Designing a minibinder against a MarR-type protein

The target is a MarR-type helix-turn-helix protein from Streptosporangiales, a member of a family known for regulating transcription. The site is mostly helical, with some loop, and mixes hydrophobic and charged side chains.

Target sequence: MDENLHRTVNAYRRLATMFNRAKTHERLTEAAGIRLDRPDVQILVTLLDAGEPRRIGMIAEALQVESPHVTRHVAALERRGLLERVRDPDDGRAWRIALTEDGAEAATACRRVTSDWFEGALKDWSESDQAELARLMDKLADDMYVHLKPQLDRTSSAR

Our first baseline is a 64-residue binder with two helices and a tail.

Starting binder: MLAEFLAEFFGFFDFMLEQVADEQDEELARRGDTREVRRRRERRRAFRRLVLRYLRRRGLYHWH

Predicted complex (target, then binder):
């Protein structure tokens, strides 16, 4: 493997390891001012990004998890006043899950803390270096998607 | 292996990174670059879902 490729993969691995540590998550929720585990953050932020209420199944599909798991976390977040049920506009007998004002504030805080960490890490970078990183990261993401898509689309095939 | 390699990078970290990117895309959209921003966002989301579905089928994606 080329030396530059090794360095790049190792840098990616170090970032992923850092962010997936339990201590990093504790610092995220402490800085955001609210106790949330990772599934809860993901549900709240998914709804914030959607900008509208969603059925449990839609949330589960977005997160690629089983609906019963989402249902349990939603119930707990409802009891904490972070989520509420609203009538589905397309079917008055069905419910959608919406952020409350407190839920939206919590989701926004988690996303902002994450943004601040990246902004802080790059604050002394030149504008030129930041632009070059963004360009190269976009190119990498696009090239990986094109390369991997046929392999990932195949049903149950392992390589 | 591909699946084990992808499982290392896709989880809470890549989810939160996507959220940071979406926030920056919203900033760019306010400046009038809406078509390119929307296309970029759609590609990121499609890629993440494709990878997660692949990992889930192999029992390598666990929600924690």

All structures and binding changes here are computed, not measured. Each mutant is made from the baseline, the best design so far, and compared with it. Mutations always refer to the binder.

Does R45H improve binding to the target? Prediction: no, it's roughly neutral. R45, on the binder's second helix, forms a salt bridge with target D49, which the shorter histidine hardly reaches. Binder E26 picks up a salt bridge with target R111, possibly compensating. The baseline stays.

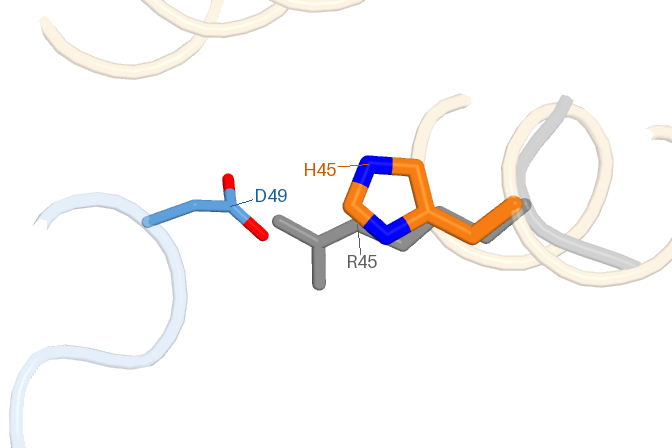
R45H beside target D49, with the old side chain in gray, the new one in orange and target residues in blue. Dashes in these pictures mark polar contacts in a single prediction; only those that persist from model to model count as bonds in the text.

Does L17F reduce binding to the target? Prediction: no, binding holds. On the first helix, leucine rests against target F118, and phenylalanine reaches both F118 and M137. There seems to be room for the ring, but other contacts shuffle with no net benefit, so we keep leucine.

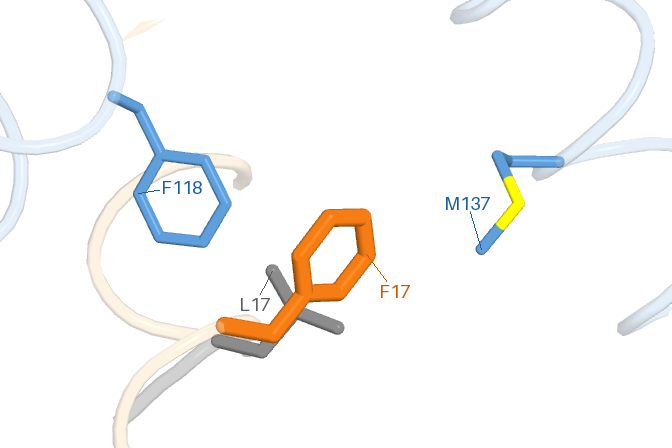
L17F with target F118 and M137.

Quick sanity check on F47S: gain, loss, or wash? Prediction: loss. The phenylalanine on the second helix lies against target M144 and Y145, while serine keeps only Y145. A small polar side chain probably leaves this hydrophobic patch poorly covered. F47 stays.

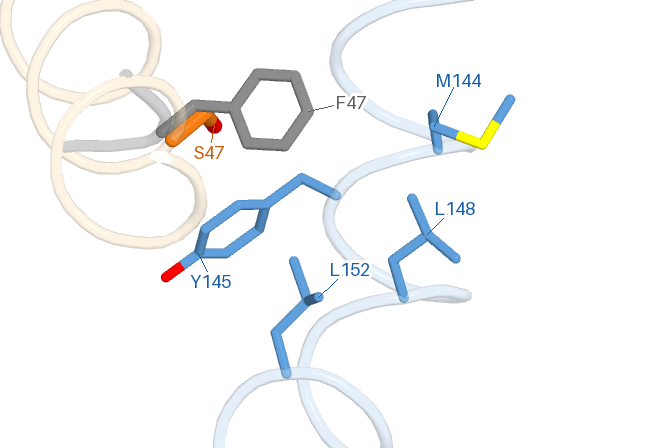
F47S with target M144, Y145, L148 and L152.

Does the R58K variant lose affinity for the target? Prediction: no, affinity is preserved. Near the end of the second helix, arginine only grazes target S156 and S157, and lysine makes no lasting contact. There is apparently little to lose or gain here, and the baseline is unchanged.

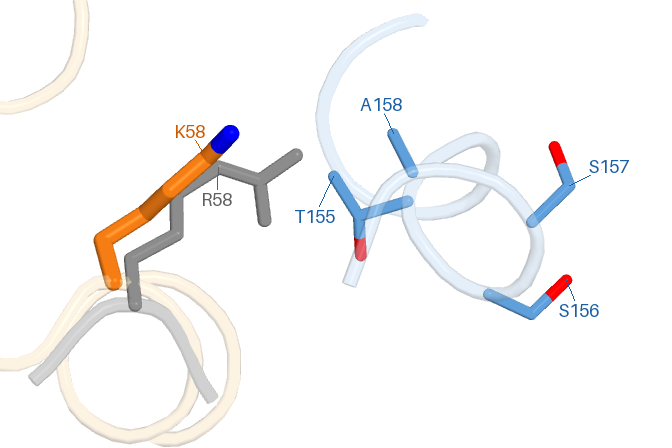
R58K near target residues T155 to A158.

Does F9L improve binding to the target? Prediction: no, it makes little difference. F9, early in the first helix, touches target Y12 and R13. Leucine holds on to Y12 alone, which suggests the ring's contact with R13 is dispensable. We stay with F9.

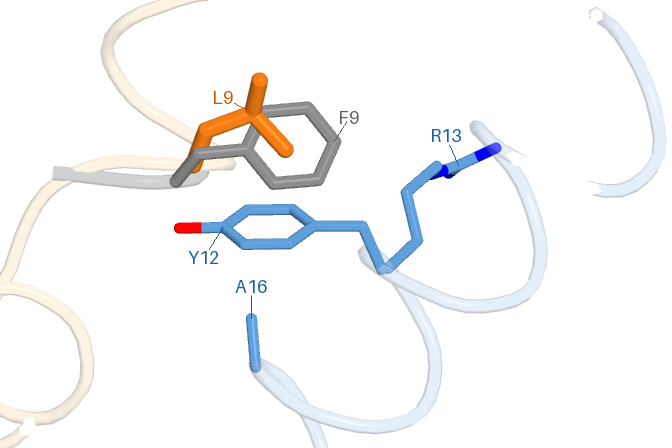
F9L with target Y12, R13 and A16.

Does L50K reduce binding to the target? Prediction: yes, it reduces it. L50, on the second helix, sits against target K149 and L152. Lysine keeps L152 and forms a salt bridge with target D153, but the K149 contact goes, as does the bridge from binder R43 to target D142. A positive charge so near K149 may cost more than the new bridge returns. Lysine is dropped.

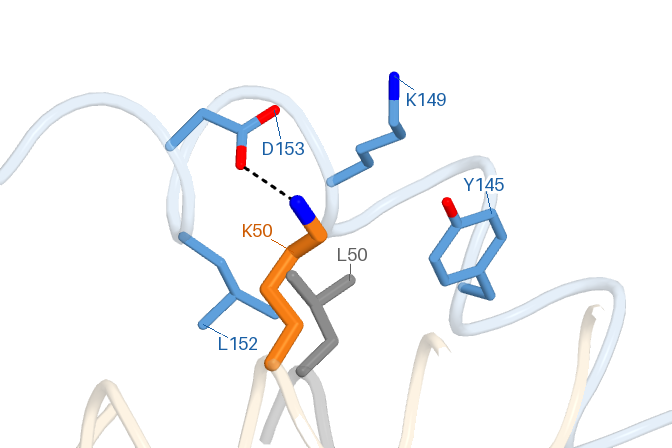
L50K with target Y145, K149, L152 and D153.

What about L50D: gain, loss, or wash? Prediction: gain. In place of leucine's nonpolar contacts, aspartate forms a salt bridge with target K149 and both touches and hydrogen-bonds to target Y145. Set beside the lysine result, this suggests that complementing K149 matters more than the like charge of nearby target D153.

The binder also shifts, so the benefit may not all be local. Its F12 leaves target L28 and R38 for L15 and A16, and its F13 reaches target M137. L50D becomes the baseline.

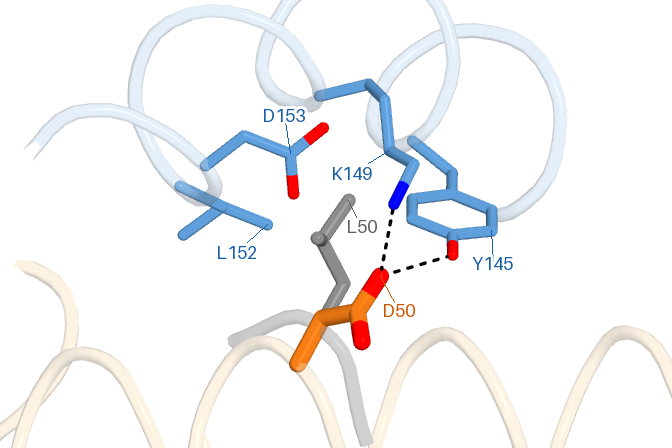
L50D with target Y145, K149, L152 and D153.

Does the L17A/R57Q variant lose affinity for the target? Prediction: yes, affinity is lost. In the shifted pose, binder L17 lies against target M137 and A141, which alanine scarcely reaches. Position 57, on the second helix, only skims the target's C-terminal stretch as either residue. Lost hydrophobic packing is the likelier cause, though the pair doesn't isolate it. Neither mutation is kept.

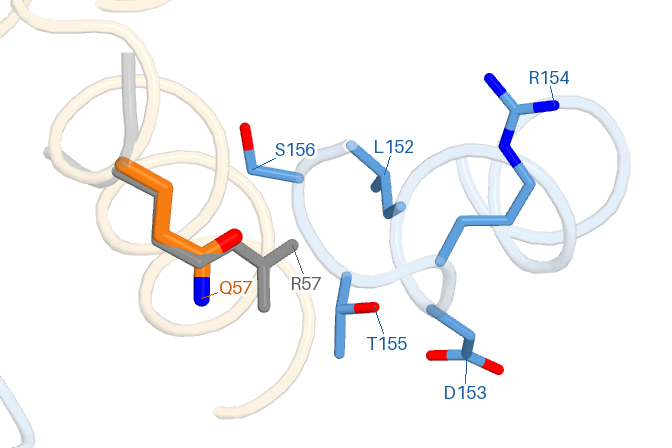
R57Q near target residues L152 to S156.

Does E18D/Y54M improve binding to the target? Prediction: no, it makes binding much worse. On the first helix, E18 sits near the like-charged target D49, while aspartate has no stable contact. On the second, Y54 covers target Q151 and L152, and methionine trades Q151 for T155. The salt bridge from binder R45 to target D49 also disappears. Losing the aromatic ring may matter, but these modest changes don't fully explain so large a drop. The baseline stands.

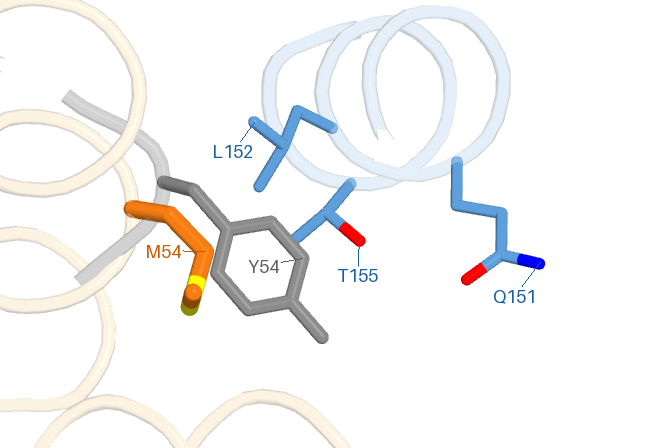
Y54M with target Q151, L152 and T155.

Does Q19W/Q24I reduce binding to the target? Prediction: no, it increases it. Both positions are on the first helix. Q19 touches target F118 and hydrogen-bonds to the backbone of target S115. Tryptophan gives up that bond and spreads across target F118, L122, Q130, L133 and A134. Isoleucine settles against target A134 and D138, which Q24 only brushes, and binder D22 gains a hydrogen bond to target S115.

Burying more of this largely hydrophobic surface is a plausible explanation, although we can't divide the credit between the mutations. Both join L50D in the baseline.

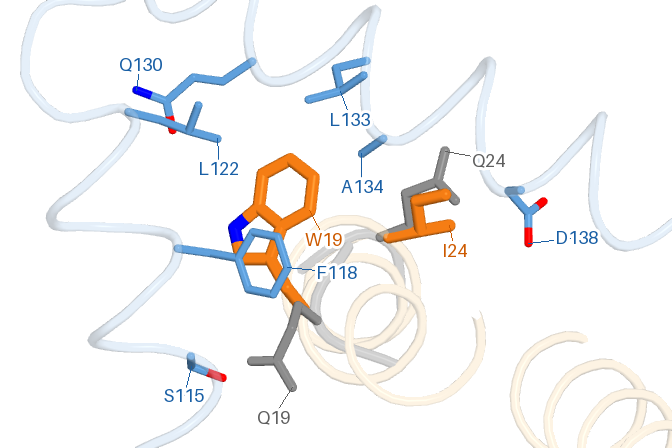
Q19W/Q24I with target S115, F118, L122, Q130, L133, A134 and D138.

Is D22R a gain, a loss, or a wash? Prediction: wash. Arginine gives up D22's hydrogen bond to target S115 and lies against target R111 despite their like charges. Binder W19 loses target L133 and A134 but gains S115. The position appears tolerant of either charge, and we keep aspartate.

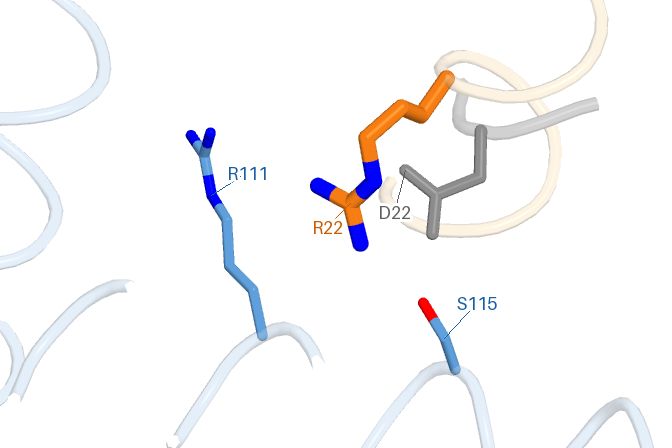
D22R with target R111 and S115.

Does the V20I/I24L variant lose affinity for the target? Prediction: yes, it binds more weakly. Binder V20 fits against target A134, M137 and D138, and the larger isoleucine loses D138. At position 24, leucine keeps D138 but loses A134, as do binder W19 and E23. Both swaps preserve hydrophobicity, so shape is the likely problem, though either could be responsible. Both are discarded.

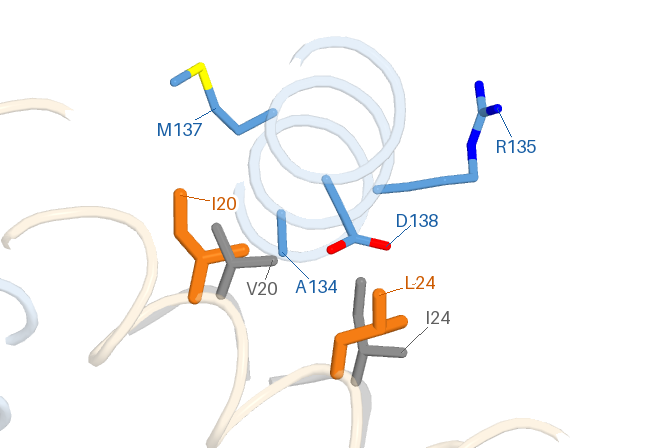
V20I/I24L with target A134, R135, M137 and D138.

Does V20Y improve binding to the target? Prediction: no, it makes binding worse. Tyrosine keeps valine's contacts with target A134 and M137 and exchanges D138 for L133. Binder W19 meanwhile loses L133 and A134, and binder D22 loses its hydrogen bond. The ring seems to compete with the tryptophan for space. Together with the previous mutant, this argues for a compact residue, and V20 stays.

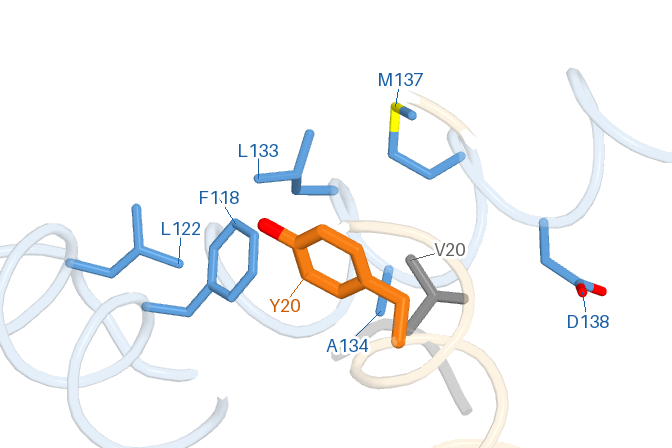
V20Y with target F118, L122, L133, A134, M137 and D138.

Does A46Y/R57T reduce binding to the target? Prediction: no, binding holds. On the second helix, alanine already touches target Y145, and tyrosine finds no further partner. Threonine at 57 stays as peripheral as arginine, just brushing target S156. That fits the idea that L17A drove the earlier L17A/R57Q loss, without proving it. We carry neither mutation forward.

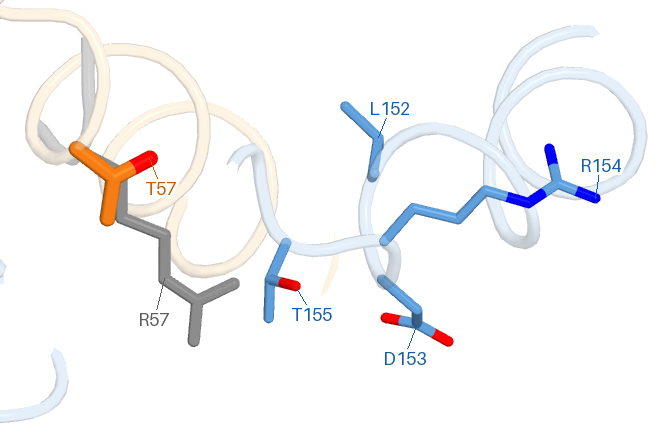
R57T near target residues L152 to T155.

Quick check on F9W/E23R: gain, loss, or wash? Prediction: wash. Tryptophan keeps F9's packing and backbone hydrogen bond with target Y12 but loses target R13 and A16. Binder E23 touches target A134, and arginine adds a salt bridge to target E127 and a hydrogen bond to target Q130. Elsewhere, binder R53 loses its bridge to target E61. These changes may cancel, or may each matter little. The baseline is unchanged.

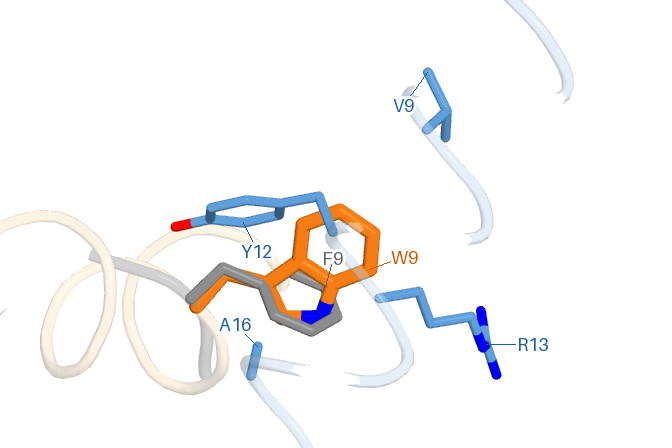
F9W with target V9, Y12, R13 and A16.

Does the F15V/Y54I variant lose affinity for the target? Prediction: yes, a great deal. Binder F15 nestles among target F19, T114, W117 and F118. With valine the pose shifts, and that position touches only target Q42. Binder F12 also loses target Y12 and L15. Isoleucine at 54 keeps target L152 but loses Q151. Emptying the aromatic cluster looks costly, yet both mutants that replace Y54 fare very poorly, so F15V can't take the blame alone. Neither mutation is kept.

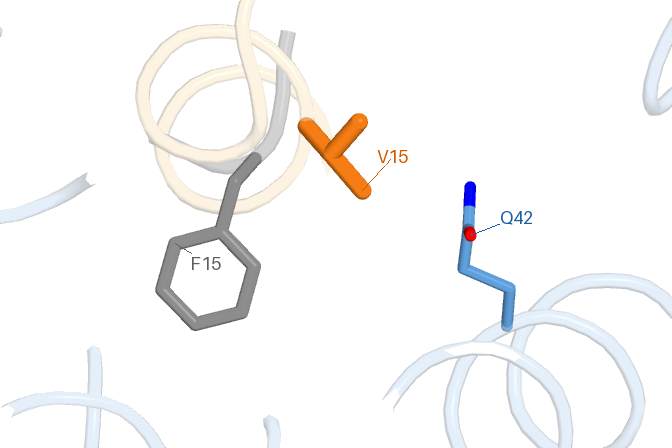
F15V with target Q42, showing the old binder laid onto the new pose.

The best design overall is Q19W/Q24I/L50D, which is predicted to bind far better than the starting binder.

Final binder: MLAEFLAEFFGFFDFMLEWVADEIDEELARRGDTREVRRRRERRRAFRRDVLRYLRRRGLYHWH

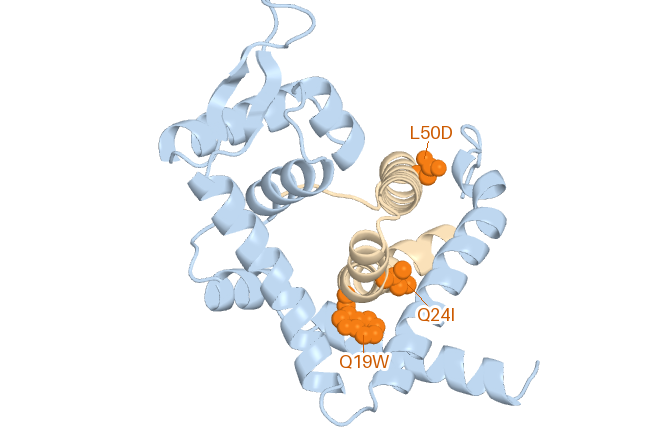
The final complex, with the target in pale blue, the binder in pale orange and side chains that differ from the start as orange spheres.

So what does this target want? On the first helix, the predictions favor large hydrophobic side chains: binder F15 against target F19, W117 and F118, W19 across the patch around target L122 and L133, and leucine or phenylalanine at 17. Beside these, they favor compact, branched V20 and I24 against target A134 and D138. Much of this evidence comes from paired mutations.

On the second helix, they favor aromatic F47 and probably Y54, near target Y145 and L152, with aspartate at 50 to meet target K149 and Y145. Binder F12 and F13 also pack extensively in the model, as does W63 in the tail, though none of them is varied here.

Binder positions 9, 22, 23, 45, 46, 57 and 58 appear more forgiving, and a new salt bridge does not by itself guarantee better predicted binding. The predictions argue against shrinking the hydrophobic anchors, crowding W19 with a bulky residue at 20, or placing a positive charge at 50.